Q: The target is a transcriptional regulator of fatty acid biosynthesis from Bacillota.

Target sequence: MDRLELGIPELRERIKQMAEEARNKLQAIASTDVIGELIDLEVGKSGISIMTVTADMVLEKTQVARAHYIFAQANSLALAVVDAPAAVTGVANIKYKVPVRVGEKLVAKAEVVRKRGNKYFIWVKTRNDVEEVFRAKFIMVSLEHEGR

Starting minibinder: ERIVEKVTVLFVLPNGGGRYYAAFVTFTIYRDEDDPDKFRIKVRIVVKNVTKEEADRLLERFKGRDFVVELQ

A model of the two together, with the target as the first chain:
């Protein structure tokens, strides 16, 4: 009998709807959307993921990590921080600063630096134990305003 | 005057590696500054990567304390 009440039935229904939307995003994150392992996420603000470079991620001859894995970690993290049910990458300005090799643990940190309308400006910096190995400046476009 | 009420819902989801995501979804409810008959809702989602033991402790802590939001 001791439940907290929200006061208005319409408000309670709205919260249920928003909770279901949040649950759907969280299920997508938990399934396959984040490349690497998510450590922390505050949707709409920032996120941190870790990816350890394994033998299947490197070029056999050089043992250098294939660039698309490094990009995928950063881009998937950027998508996860967008506060919308769906988003696409509009622009990616990236730099691969140093070669990455098997066994390196890459920490990617994403930060929303600006939001304008349905565009999220997200900077991602990826480091190993020594230095920054990659950075990206993304413009992510949320699709919630583009329902046609 | 604004009335602030917060409700946190916990979701625990396996992440495929023997660990779990603990997602804290917090709803902050307050009266609209321009229309006292309306409420505004702010949603904050924070996700932490946790062990099974940590996830079980969190589920126990939230079991009797969560404001109930049915997600069905």
């Amino acid at each position: 009998m001791d439940r907290l009440e929200l006061g208005i039935p319409e408000l309670r229904e709205r919260i249920k709807q928003m909770a279901e939307e949040a649950r759907n995003k969280l299920q997508a994150i938990a399934s396959t959307d984040v490349i690497g392992e998510l450590i922390d996420l505050e949707v709409g603000k920032s996120g941190i993921s870790i990816m350890t470079v394994t033998a299947d991620m490197v070029l056999e001859k050089t043992q250098v990590a294939r660039a698309h894995y490094i990009f995928a970690q950063a881009n998937s993290l950027a998508l996860a921080v967008v506060d919308a049910p769906a988003a696409v990458t509009g622009v990616a300005n990236i730099k691969y600063k140093v070669p990455v090799r098997v066994g390196e643990k890459l920490v990617a940190k994403a930060e929303v630096v600006r939001k304008r309308g349905n565009k999220y400006f997200i900077w991602v910096k990826t480091r190993n134990d020594v230095e920054e190995v990659f950075r990206a400046k993304f413009i992510m476009v949320s699709l919630e305003h583009e329902g046609r | 005057e604004r009335i602030v009420e917060k409700v946190t819902v916990l979701f625990v989801l396996p992440n495929g590696g023997g660990r779990y995501y603990a997602a804290f979804v917090t709803f902050t409810i307050y009266r609209d500054e321009d229309d006292p008959d309306k409420f505004r809702i702010k949603v904050r989602i924070v996700v932490k990567n946790v062990t099974k033991e940590e996830a079980d402790r969190l589920l126990e802590r939230f079991k009797g304390r969560d404001f109930v939001v049915e997600l069905q």

A: All structures and binding effects here are computational predictions rather than laboratory measurements.

Q: Good or bad for binding: I41H, R44H, I45V and V46L in the binder? On the target, I41 touches L11, R14 and M18; R44 and V46 meet E42; and I45 touches A22 and V43.

A: Bad, by prediction, so the starting design remains the incumbent. No reliable pose emerges, leaving no contacts to explain the loss.

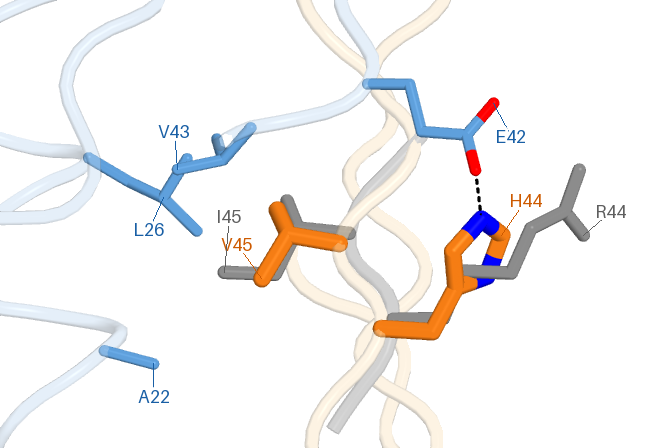
I45V and R44H, with old side chains gray, new ones orange, and target A22, L26, E42 and V43 blue. Throughout, dashed lines are the polar contacts of just the one model drawn; some don't hold up in repeat predictions, and the text doesn't count them.

Q: Does I45M strengthen binding? The isoleucine rests against target A22 and V43, pairing backbones with the latter.

A: Yes, predicted binding strengthens greatly, and this variant becomes the incumbent. Methionine keeps those contacts and adds target K25 and L26. Its longer, flexible chain probably reaches further along the helix.

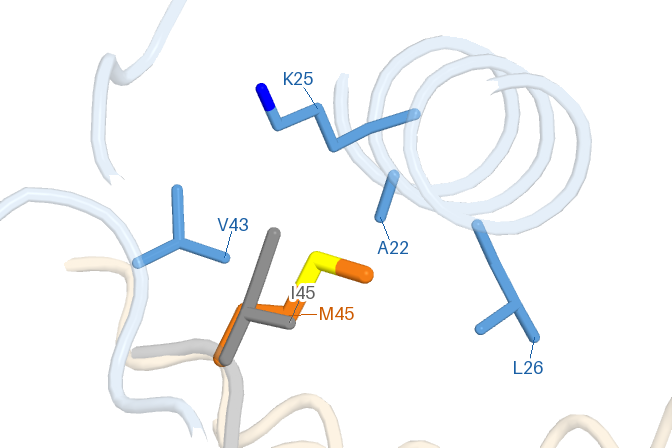
I45M beside target A22, K25, L26 and V43.

Q: What happens to binding with F67L? This loop phenylalanine touches target R3.

A: Predicted binding stays put, as does the incumbent. Leucine finds no lasting contact, suggesting that the old one contributes little.

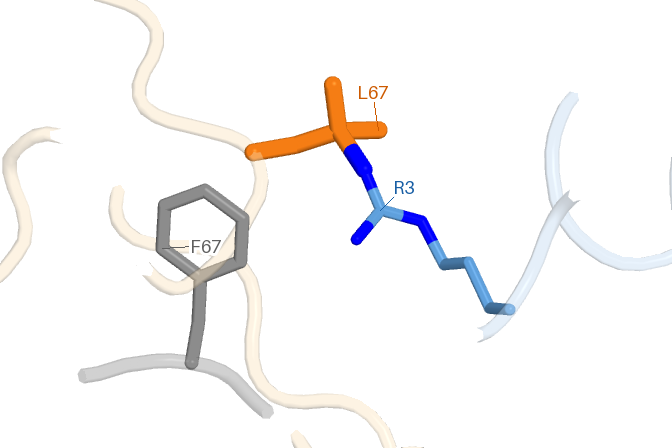
F67L near target R3, with the old binder overlaid on the new pose.

Q: Is the variant with G17K and V47I a poorer binder than the incumbent? The loop glycine has no stable contact, while the valine touches target L26, L38 and L41.

A: No, it is predicted to bind better, and both mutations carry forward. Lysine lies against target E37 and hydrogen-bonds to the G36 backbone, while isoleucine keeps valine's partners. Either the new loop contact or fuller hydrophobic packing could be responsible.

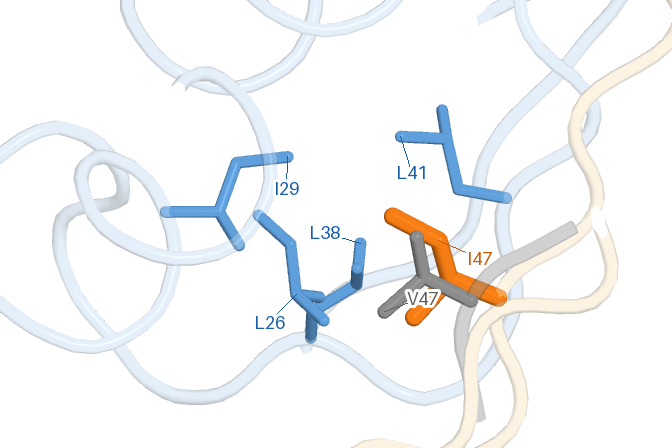
V47I among target L26, I29, L38 and L41.

Q: Which direction does binding move with V43F, V46N, I47W and F67Y? The old residues touch, respectively, target M18, E42, the L26/L38/L41 patch and M1.

A: Sharply downward in the prediction, so the incumbent stays. There is no trustworthy pose. The bulky new rings may crowd the interface, but no single mutation can be blamed.

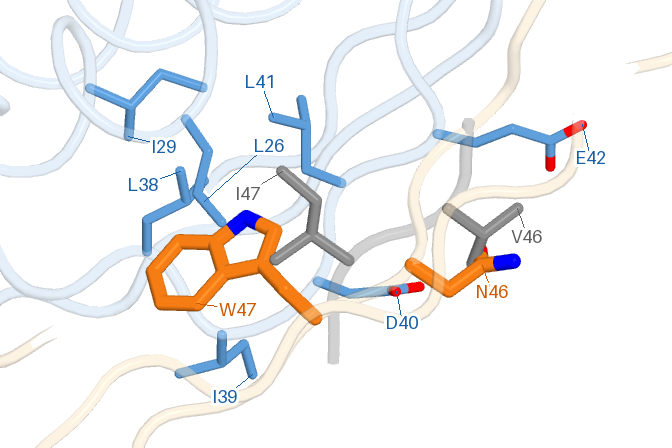
I47W and V46N with target L26, I29 and L38 through E42.

Q: Is I47L good or bad for binding? The isoleucine contacts target L26, L38 and L41.

A: Bad, as modelled, and it is dropped. Leucine keeps the backbone hydrogen bond to target L41 but stops packing against it. The pose shifts, and binder Y21 loses target L26 and I29. Branching near the backbone, shared by valine and isoleucine, may suit this strand position better.

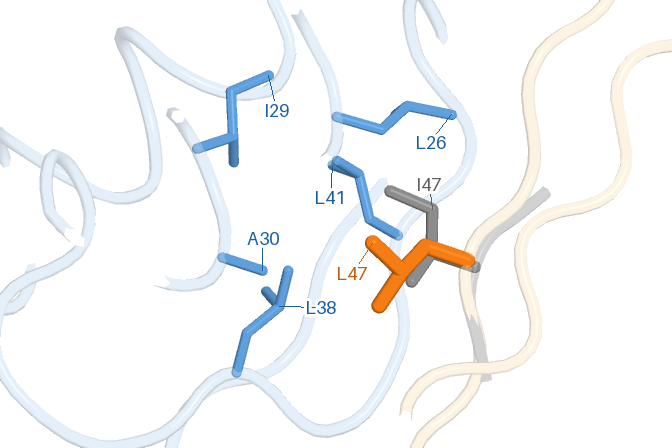
I47L among target L26, I29, A30, L38 and L41.

Q: Does F27D strengthen binding? The ring lies on target I15, M18 and A19.

A: No, predicted binding gets much weaker, and the incumbent holds. In a shifted pose, aspartate forms a salt bridge with target R14 and touches M18. That ion pair apparently cannot replace a ring covering a hydrophobic helix face.

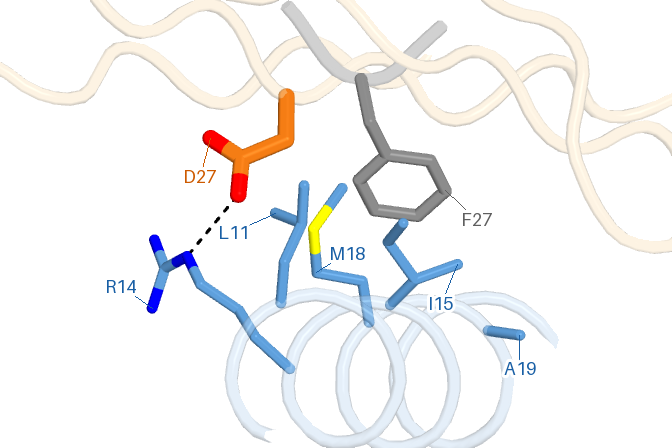
F27D with target L11, R14, I15, M18 and A19.

Q: What happens with N49M? The asparagine hydrogen-bonds to target E37 and the backbones of L38 and I39, and also leans on I39.

A: Predicted binding decreases, so asparagine stays. Methionine touches target E37 and I39, but of the hydrogen bonds keeps only the one to I39. Binder Y21 also loses target I29. The cost may lie in the polar bonds or in disturbed neighboring packing.

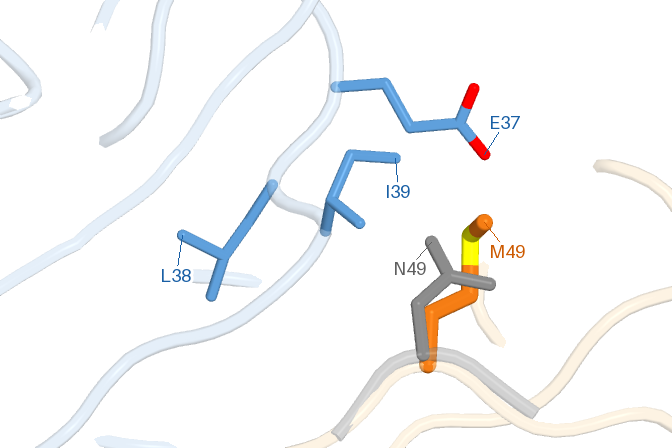
N49M beside target E37, L38 and I39.

Q: Do K17I, R19Y, F39Y and V43I make a poorer binder? The lysine meets target G36 and E37, the arginine grazes E37, the phenylalanine touches I8 and L11, and the valine touches M18.

A: Yes, far poorer by prediction, and the variant is discarded. Neither new loop residue holds the target; binder Y39 retains only target L11, and binder I43 keeps target M18. Losing the lysine's contacts may matter, though that change is not isolated.

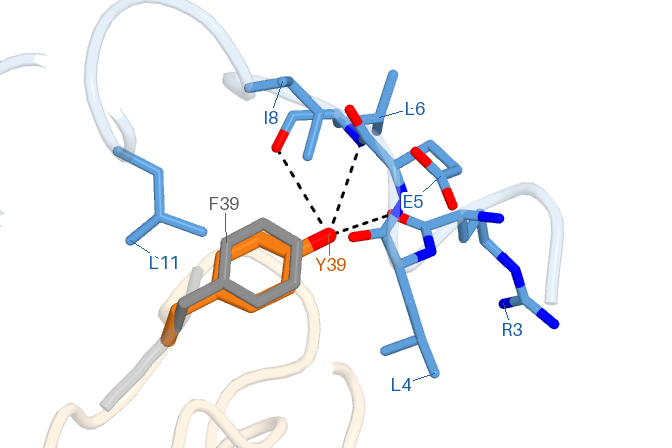
F39Y near target R3 through L6, I8 and L11.

Q: Which way does binding move with F27T and V46N? The phenylalanine covers target I15, M18 and A19, and the valine touches E42.

A: Steeply downward, as computed, so neither is kept. The pose moves, with threonine touching only target I15 and asparagine hydrogen-bonding to D40. As with F27D, lost hydrophobic coverage is a plausible cause, although V46N may contribute.

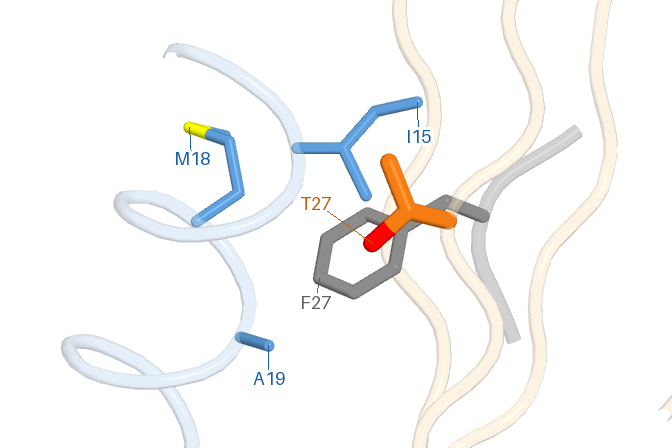
F27T with target I15, M18 and A19, the old binder overlaid on the new pose.

Q: Good or bad: F11M, Y21A, D66N and F67H? Binder F11 touches target A19 and R23. The tyrosine spans target L26, I29, A30 and L38, hydrogen-bonding to the L38 backbone. Binder D66 skims target R3, and binder F67 meets target M1.

A: Bad for predicted binding; the incumbent remains. The binder shifts, methionine adds target A22, alanine keeps only L26, and both loop positions let go. Removing the well-connected tyrosine is a likely cost, inseparable here from the other mutations.

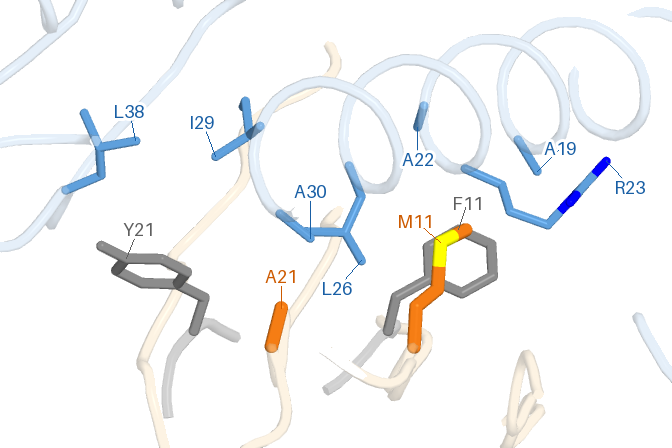
F11M and Y21A with target A19, A22, R23, L26, I29, A30 and L38.

Q: Do E5I, R19M, N49D and F67M strengthen binding? The glutamate brushes target E5 and L6, the arginine brushes E37, the asparagine bonds along E37 to I39, and the phenylalanine touches M1.

A: No, modelled binding is far weaker, and none carries forward. In an altered pose, isoleucine reaches target L11, while the methionines make little or no contact. Aspartate loses the hydrogen bonds and sits near target E37, where like charges probably repel.

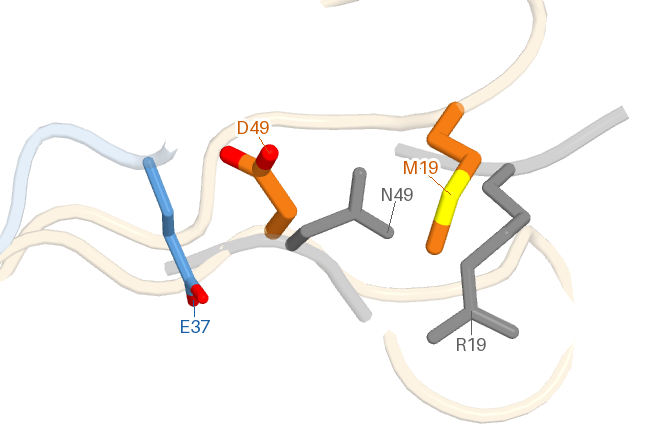
N49D and R19M near target E37, with the old binder overlaid on the new pose.

Q: What happens with V7F, L13A, D32S and F39Y? The valine touches target L4, the leucine L26 and Q27, and the phenylalanine I8 and L11. The aspartate has no regular partner.

A: Predicted binding increases, making this the incumbent. Binder F7 reaches target I15, alanine keeps L26, tyrosine keeps I8 and L11, and serine stays unengaged. The new ring may extend the hydrophobic cover of the helix, but credit belongs to the group.

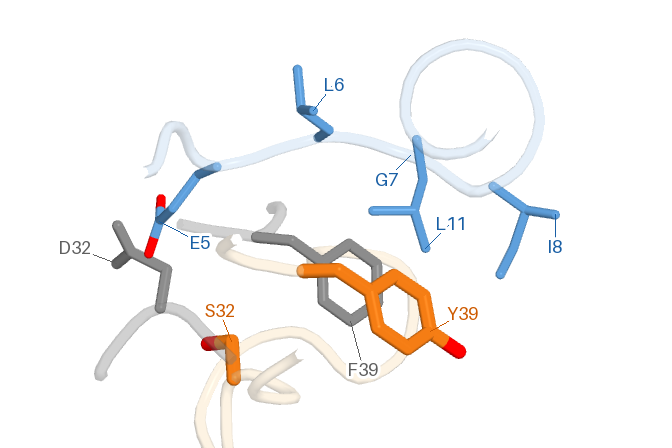
F39Y and D32S near target E5 through I8 and L11.

Q: Is the variant with A23V and M45W a poorer binder? The alanine touches target L26, and the methionine A22, K25, L26 and V43.

A: Yes, it is expected to be much poorer, and is set aside. Valine still meets target L26, but tryptophan loses K25 and L26, and binder Y21 loses its hydrogen bond to target L38. The added bulk probably keeps the sheet from settling against the helix.

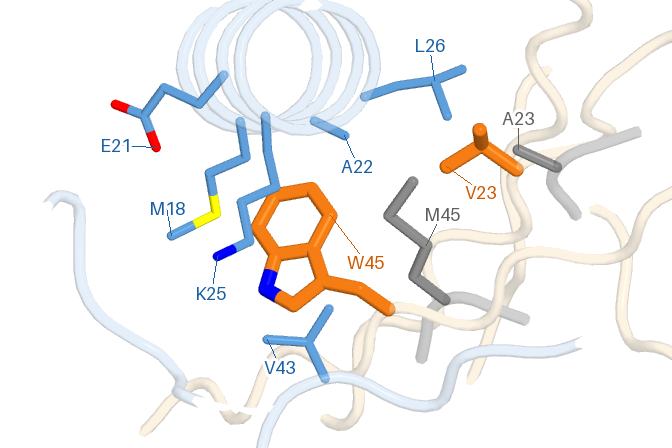
M45W and A23V with target M18, E21, A22, K25, L26 and V43.

Q: Which direction does binding move with K48R and V69E? The lysine forms a salt bridge with target D40, and the valine just reaches R23.

A: Upward in the prediction, and both join the incumbent. Arginine only grazes target I39 and D40, but glutamate forms a salt bridge with R23, and binder F67 settles onto target I15, K16 and A19. Anchoring this loop plausibly outweighs the lost bridge.

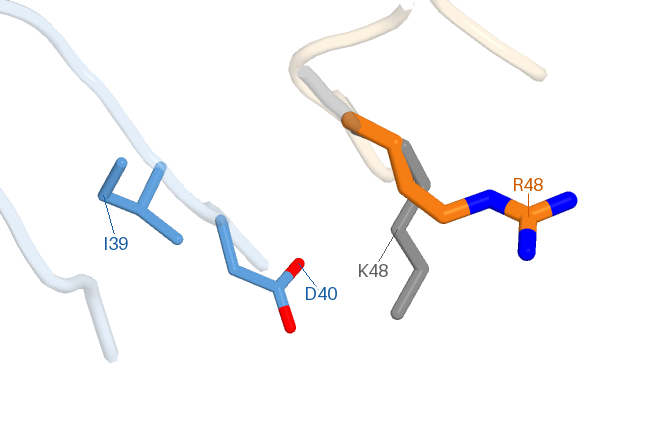
K48R beside target I39 and D40.

Q: Good or bad for binding: N49L? The asparagine still hydrogen-bonds with target E37, L38 and I39.

A: Neither, by prediction, so the incumbent stays. Leucine touches target E37 and I39 and keeps the I39 backbone bond, while binder R19 gains a salt bridge to target E37. Asparagine's side-chain bonds thus seem replaceable. The new bridge may compensate, as leucine's own contacts do not explain why it fares differently from methionine.

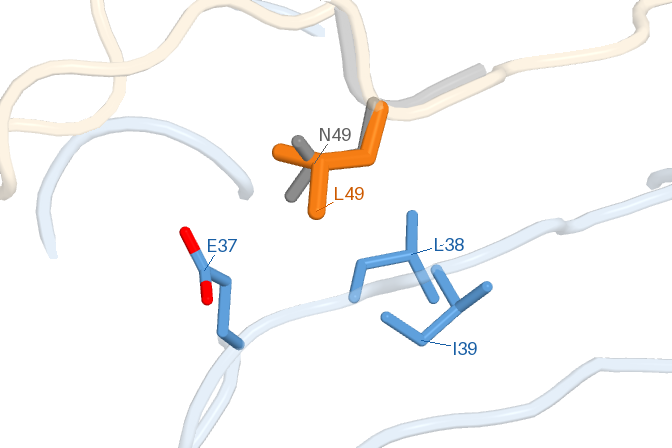
N49L beside target E37, L38 and I39.

Q: Do I41V and R44K strengthen binding? The isoleucine touches target L11, R14, I15 and M18, and the arginine pairs with E42.

A: No, predicted binding stays about the same, and the incumbent is unchanged. Valine retains target L11 and M18, and lysine preserves the E42 salt bridge, so the essential chemistry seems intact.

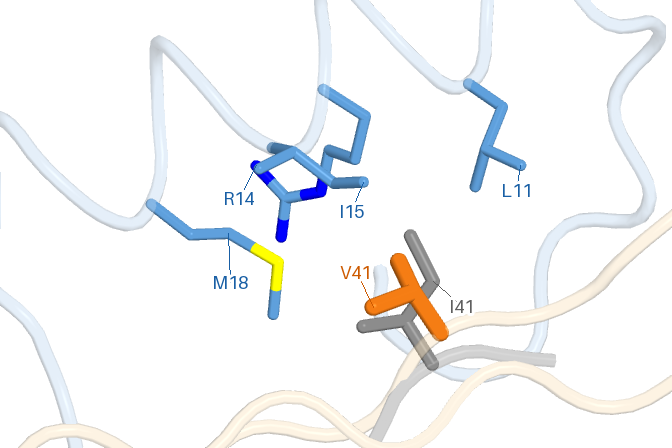
I41V among target L11, R14, I15 and M18.

Q: Which design is best overall?

A: The one carrying V7F, L13A, G17K, D32S, F39Y, I45M, V47I, K48R and V69E. It is predicted to bind far better than the start, with a confidently modelled interface.

Final sequence: ERIVEKFTVLFVAPNGKGRYYAAFVTFTIYRSEDDPDKYRIKVRMVIRNVTKEEADRLLERFKGRDFVEELQ

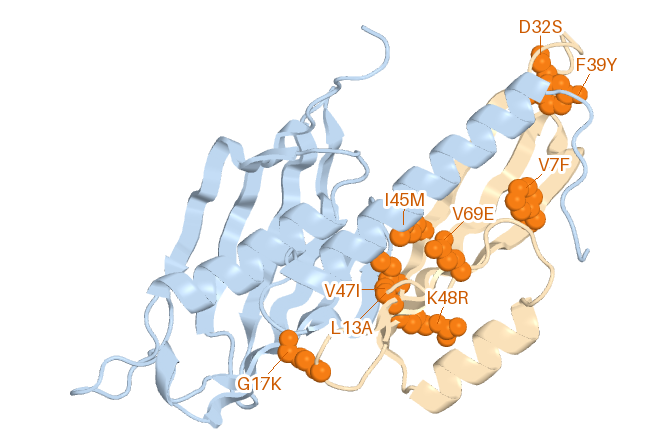
The final complex, with the target pale blue, the binder pale orange and side chains that differ from the start as orange spheres.

Q: What does this target want from a binder?

A: The predictions favor a sheet that pairs with the target's backbone at V43, L41 and I39, through binder positions 45, 47 and 49, while covering the neighboring helix with hydrophobic side chains. On the binder, that means flexible methionine at 45, isoleucine at 47 and phenylalanine at 27. Grouped mutations also point, less firmly, to tyrosine at 21, phenylalanine at 7, lysine at 17 near target E37, and glutamate at 69 facing target R23. Position 49 accepts asparagine or leucine.

They disfavor small polar residues at binder position 27, leucine at 47 and methionine at 49. Tryptophan at 45 or 47 and a negative charge at 49 also look best avoided, though each appears only alongside other mutations.